# Mutating a nanobody against a DUF1064 domain-containing protein

Target, a DUF1064 domain-containing protein from Planctomycetia: MNATEKRFEQNVLWTLKAAGEVKSWRYEAVKFRLANNTFYTPDFMVNRADGLVEFVDVKGSGGWEQHTRIKIKVCAEQYPEFVFAGYTEARGSRNRGEFNREEF

Starting nanobody, numbered sequentially along the chain: QVQLQESGGGLVQAGGSLRLSCAASGSDFSFDPMGWYRQAPGKQREFVAISNPSLTYYAGSVKGRFTISRDNAKNTVYLQMNSLEPEDTAVYYCNVVADFEDYWGQGTQVTVSA

This is the structural model for those sequences.
């Protein structure tokens, strides 16, 4: 788990658990096979308090690789029973630990 | 060694206001979650408010009445409590989460009389 993922876990997941919005989570718990030799491993599997399972990918301020975004979109269409989201850490040292959510 | 010291509790009439403070020492917590919990007699400790760079959250029962704020230069978190009700009577605890550990203050009593 890298430093960006640790800040996400602390500032988003722990905070949401304290607020009663998240029950638990697991790091790199699931690997999705999207096609032959094509896989996507979300950073976190999140058990939400509303009963939904959310898979999360976390990125630093450098943004998303094109093919990573495509894999998440494909995965979200194949598994409509799950939520897929991406979080990007805000740019700049004074914004360290701030994450912006995008649902796919 | 992490230490948390709450202050600002006391007795107040319903409709009144109090401001709680929690001074942290032993580390810089500017980028970490800091928050407030409370425990009424015979009840479980419950979430009140939490703040970090990403999120600010309030318990539904206090939203619109309480405001959490931070002064990172002083390593201090505040809870401004307005429109207090007798049901807000509890011991209020400061909390910080750092390196996957919870740190707790000793608590400060808030008593709201009818």
């Amino acid at each position: 788990m890298n430093a960006t993922e640790k800040r996400f876990e602390q500032n988003v997941l722990w905070t949401l658990k304290a607020a009663g919005e998240v029950k638990s989570w697991r790091y790199e718990a699931v690997k999705f096979r999207l096609a032959n030799n094509t896989f996507y491993t979300p950073d976190f599997m999140v058990n939400r308090a509303d009963g939904l399972v959310e898979f999360v990918d976390v990125k630093g301020s450098g943004g998303w690789e094109q093919h990573t975004r495509i894999k998440i979109k494909v995965c979200a269409e194949q598994y409509p029973e799950f939520v897929f989201a991406g979080y990007t850490e805000a740019r700049g040292s004074r914004n360290r630990g701030e994450f912006n959510r995008e649902e796919f | 060694q992490v230490q948390l010291q709450e202050s600002g509790g006391g007795l107040v009439q319903a409709g009144g206001s109090l401001r709680l403070s929690c001074a942290a020492s032993g580390s810089d917590f500017s980028f970490d979650p800091m928050g407030w919990y409370r425990q009424a007699p015979g009840k479980q400790r419950e979430f009140v408010a939490i703040s970090n760079p990403s999120l600010t959250y309030y318990a539904g029962s206090v939203k619109g009445r309480f405001t959490i704020s931070r002064d990172n230069a002083k390593n201090t978190v505040y809870l401004q409590m307005n429109s207090l009700e007798p049901e807000d009577t509890a011991v209020y605890y400061c909390n910080v989460v750092a390196d996957f550990e919870d740190y707790w203050g000793q608590g400060t009593q808030v008593t709201v009389s009818a």

All structures here are computed, and every binding outcome is a prediction drawn from them, not a measurement.

1. The first mutant combines N52L in CDR2 with D99V in CDR3. The binder's N52 hydrogen-bonds to target T15 and the backbone of N11, while its D99 bonds through the backbone to target Q10. The predicted binding outlook is strongly negative. No reliable docking emerges. Leucine cannot make the asparagine's hydrogen bonds, but either mutation could be responsible.

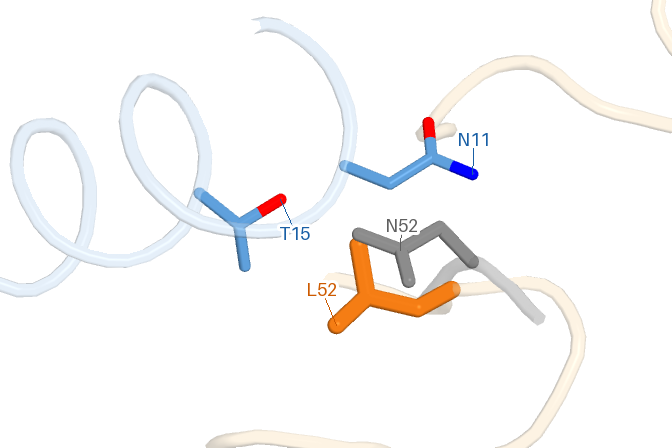
N52L overlaid on the parent's pose near N11 and T15, with the old side chain gray, the new one orange and target residues blue. The close-ups each come from a single predicted structure, whose polar contacts are dashed; the text follows the consensus of the predictions, so the two can differ.

2. Next come L55K and D99N. In CDR2, L55 lies against the target's helical V12, T15 and L16, and D99 has its backbone bond to Q10. The pair strengthens predicted binding and becomes the parent sequence. N99 keeps that bond, K55 finds no lasting partner, and the binder's S54 shifts its hydrogen bonding from target F99 to E98. Leucine's hydrophobic contact appears dispensable. Both mutations make the binder less negative, which may help, but their contributions cannot be separated.

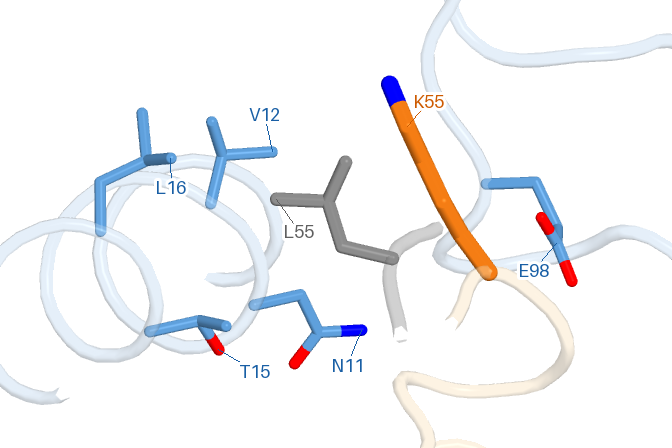
L55K beside target N11, V12, T15, L16 and E98.

3. Y57L replaces a CDR2 tyrosine resting on target T15 and L16. The mutant is predicted to perform like the parent sequence, which stays. L57 touches T15 and A19, and K55 now reaches L16. A sizeable aliphatic side chain can apparently stand in for the ring on this helix.

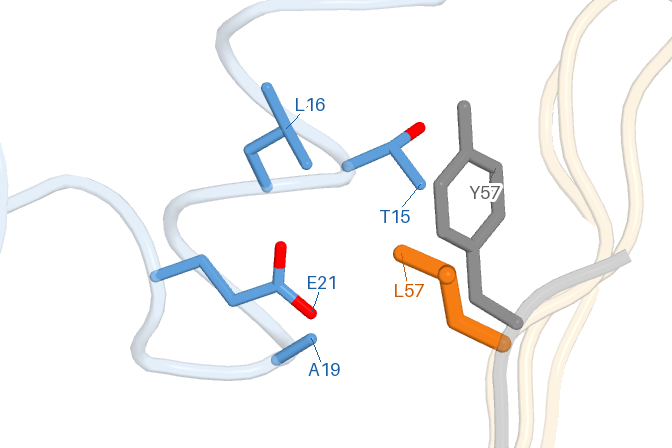
Y57L with target T15, L16, A19 and E21.

4. N52Y comes with V97I in CDR3. N52 bonds to target N11 and T15, while V97 sits against target Q10 and W14 and makes a backbone hydrogen bond to Q10. With both in place, the target is expected to be engaged far worse than by the parent sequence. The complex cannot be placed with confidence. Both side chains grow, so crowding against the helix is plausible at either site.

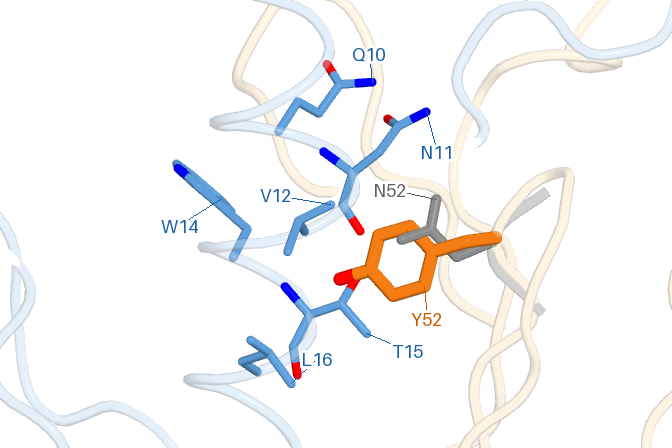
N52Y superimposed on the parent's pose, among target Q10, N11, V12, W14, T15 and L16.

5. V97A alone trims the valine that meets target Q10 and W14. In this mutant, the modelled association is much weaker than in the parent sequence. No convincing binding mode remains. Alanine could still make the backbone bond, so the valine's methyl groups probably matter, either for covering W14 or for supporting CDR3.

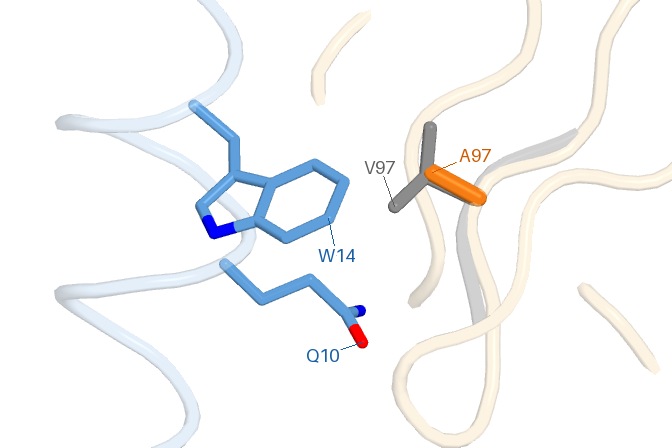
V97A overlaid on the parent's pose beside target Q10 and W14.

6. S54T and K55P alter neighbours in CDR2. S54 hydrogen-bonds to E98 in a target loop, whereas K55 has no consistent contact. The computed outlook for binding is sharply negative. The model settles on no dependable orientation. Threonine's branching or proline's restricted backbone could distort the turn.

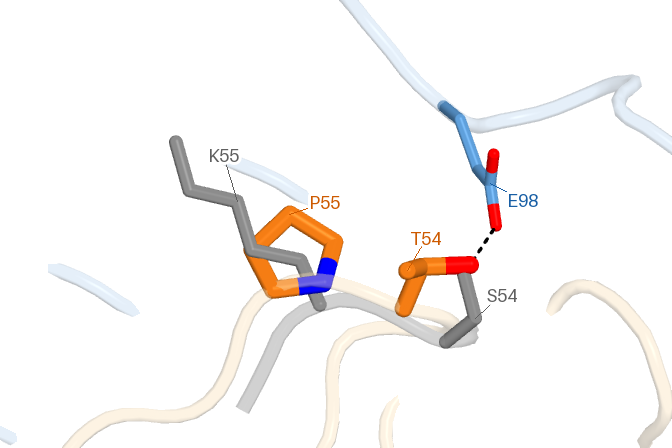
S54T and K55P near target E98.

7. Y57G removes the side chain lying across target T15 and L16. This greatly weakens predicted binding. The docking becomes uncertain. Since leucine is tolerated here, the likely problem is lost hydrophobic cover, perhaps compounded by glycine's flexibility.

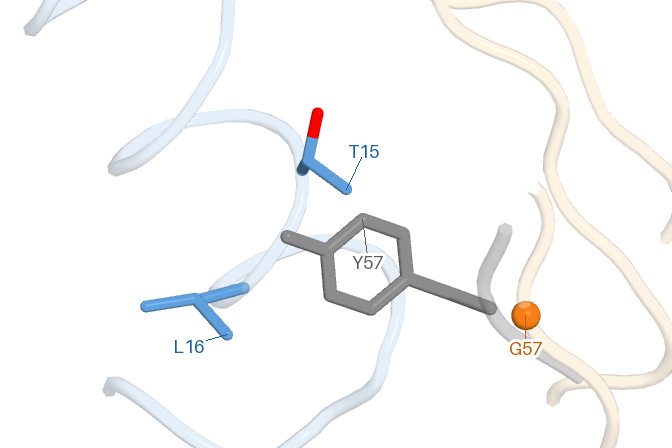
Y57G with target T15 and L16.

8. N52K and S54D put charges where the binder hydrogen-bonds to target N11 and T15, and to E98, respectively. The mutant is predicted to underperform the parent sequence by a wide margin. It yields no trustworthy complex. Lysine may be too long for its site, and aspartate could repel E98.

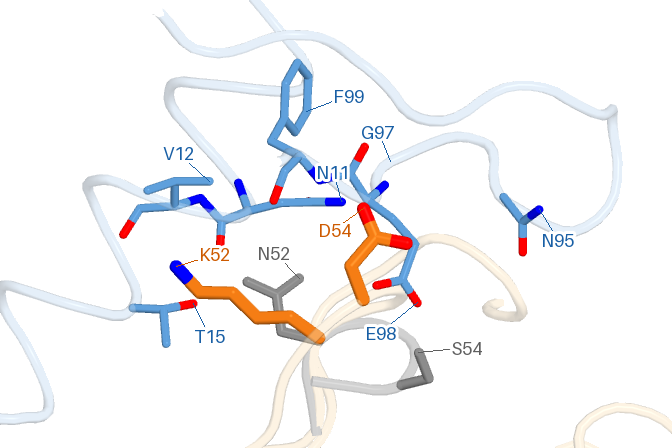
N52K and S54D laid onto the parent's pose near target N11, T15, E98 and F99.

9. F31W in CDR1 is paired with P53K in CDR2. F31 touches target R94 and R96 and bonds through its backbone to N11, while P53 rests on target G97 and E98. With these mutations, modelled engagement is worse than in the parent sequence. W31 keeps the N11 bond and meets R96 and G97. K53 touches E98 and bonds to the R94 backbone, but S54 loses its bonds to E98. The larger residues may disturb the fit against this loop.

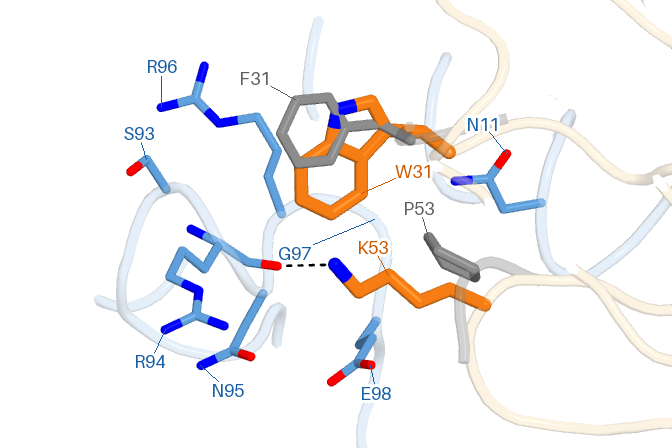
F31W and P53K against target N11 and the loop from S93 to E98.

10. I50P and V97P replace a CDR2 isoleucine touching target T15 and the valine at target Q10 and W14. In this mutant, the predicted interaction is far weaker than in the parent sequence. No credible pose is found. Proline lacks a backbone NH and suits strands poorly, so either mutation could disrupt the nanobody's own structure.

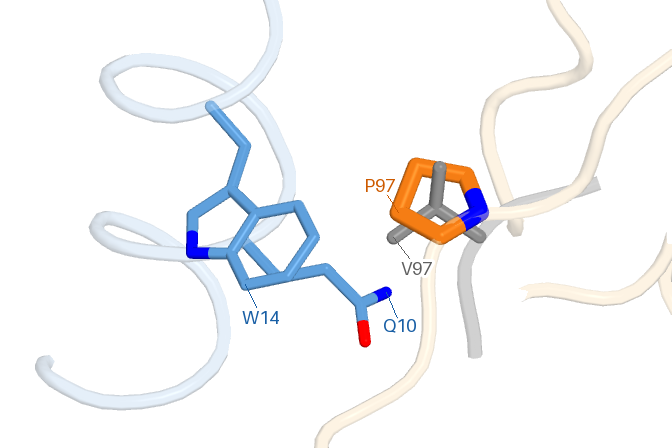
V97P superimposed on the parent's pose by target Q10 and W14.

11. F100N exchanges a CDR3 phenylalanine lying against target E9, Q10 and W14. The predicted binding outlook is positive, and this mutant becomes the parent sequence. N100 makes a backbone hydrogen bond to Q10, and S54 returns from E98 to the backbone of target F99. A smaller polar residue may let CDR3 settle better on this partly polar end of the helix.

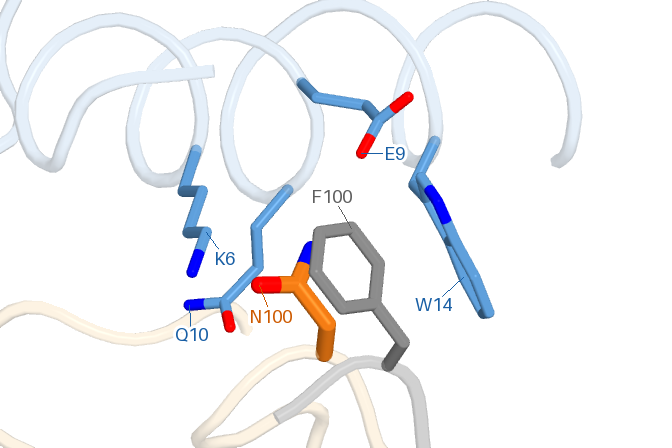
F100N with target K6, E9, Q10 and W14.

12. S54D now appears alone, replacing the serine that bonds to the target's F99 backbone. It severely weakens predicted binding. D54 sits against the like-charged target E98, while N52 loses its bond to T15 and P53 leaves G97. Repulsion probably displaces CDR2, and could also account for mutant 8.

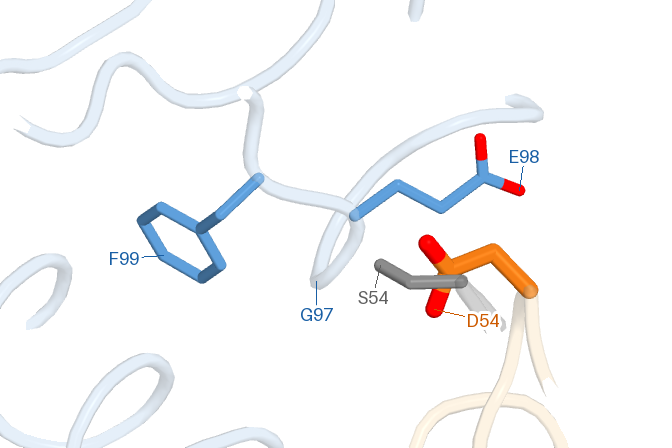
S54D beside target G97, E98 and F99.

13. D32N in CDR1 accompanies N52S. D32 hydrogen-bonds to target Q10, and N52 to target T15 and the N11 backbone. The mutant is predicted to far outperform the parent sequence and takes its place. N32 keeps the Q10 bond, while S52 simply nestles against T15. The binder's P53 gains contact with N11, Y57 reaches E21 and N100 bonds to W14, although V97 and N99 lose their bonds to Q10. The asparagine's hydrogen bonds at 52 thus seem unnecessary. A smaller residue there may improve the fit, or removing the charge at 32 may be what helps.

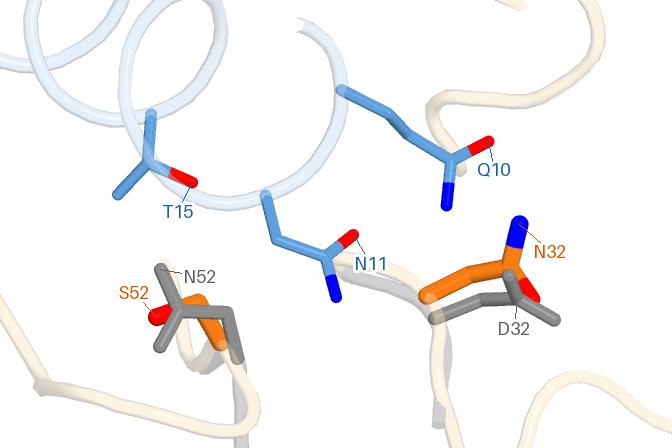
N52S and D32N with target Q10, N11 and T15.

14. Y57V and V97R change the tyrosine spanning target T15, L16, A19 and E21 and the valine on target W14. With both in place, the target is expected to be held far less well than by the parent sequence. V57 reaches only T15 and A19. R97 still touches W14, but the N32–Q10 and N100–W14 hydrogen bonds disappear. Leucine is tolerated at 57 with the same two contacts, which points tentatively to arginine's length and charge, though valine may also be too short.

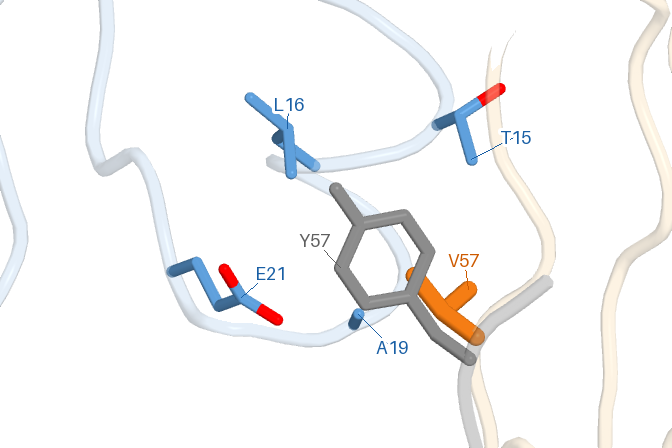
Y57V with target T15, L16, A19 and E21.

15. V97F and N99D both lie in CDR3, where V97 contacts target W14 and N99 only grazes target Q10. In this mutant, computed binding is weaker than in the parent sequence. F97 meets Q10 and W14, and D99 remains peripheral, but N100 loses its bond to W14 and Y57 its contact with E21. The ring may shift CDR3, or the restored negative charge may be unfavorable.

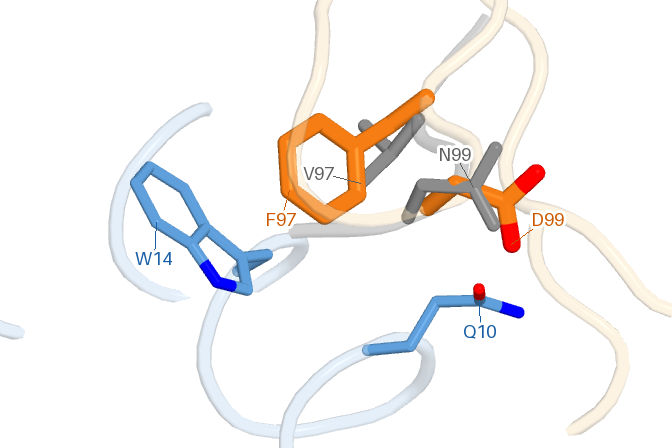
V97F and N99D near target Q10 and W14.

16. S52L and P53Y replace the serine against target T15 and the proline against target N11, G97 and E98. The predicted outlook for binding is negative. L52 contacts N11 instead of T15, and Y53 lies along target N95, G97 and E98 and bonds to the R96 backbone. Meanwhile, the binder loses its hydrogen bonds from N32 to Q10 and from S54 to F99. The added bulk probably shifts it on the target.

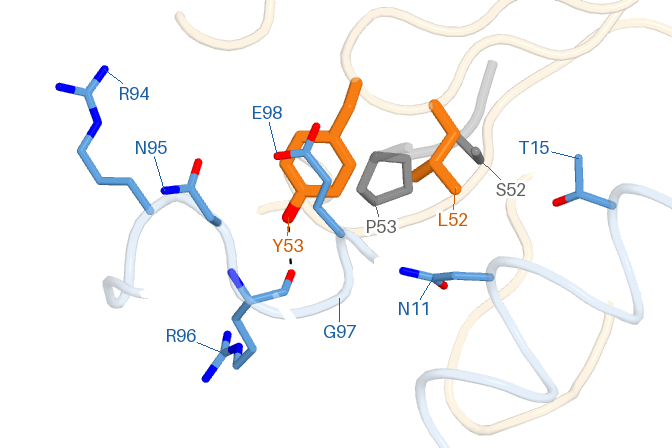
P53Y and S52L with target N11, T15 and the loop from R94 to E98.

The best design is mutant 13, carrying D32N, N52S, L55K, D99N and F100N. Its interface is modelled with confidence, and it is predicted to bind far better than the starting nanobody.

Final sequence: QVQLQESGGGLVQAGGSLRLSCAASGSDFSFNPMGWYRQAPGKQREFVAISSPSKTYYAGSVKGRFTISRDNAKNTVYLQMNSLEPEDTAVYYCNVVANNEDYWGQGTQVTVSA

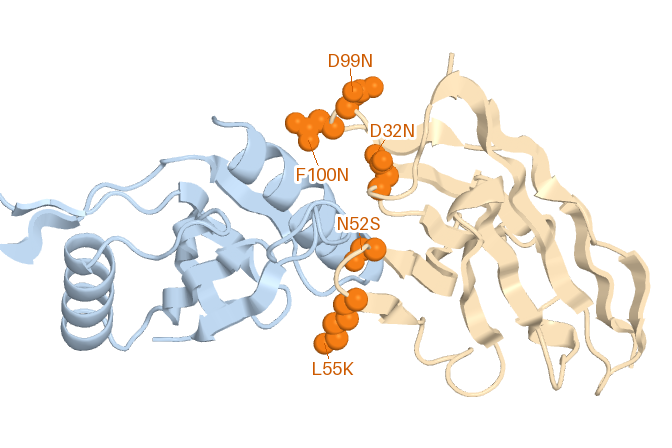
The final complex, with the target pale blue, the binder pale orange and the side chains that differ from the start as orange spheres.

The predictions favor a binder that covers the target's Q10–A19 helix while holding the R96–F99 segment beside it. On the helix, they favor a substantial hydrophobic residue at binder position 57, either tyrosine or leucine, and valine at 97 against W14. Binder P33, I50 and framework F47 supply further packing. Neutral amides at binder positions 32 and 100 hydrogen-bond to target Q10 and W14, and position 55 need not be hydrophobic. In CDR2, the preference is for compact residues: S52 against target T15, P53 against G97 and E98, and S54 bonding to the F99 backbone, with binder F31 covering target R96 nearby.

The clearest things to avoid are an acid at binder position 54, next to target E98, and cutting the binder's side chains back to glycine at 57 or alanine at 97. Larger residues at 52, 53 and 97 and new prolines also look unfavorable, though that evidence comes only from double mutants.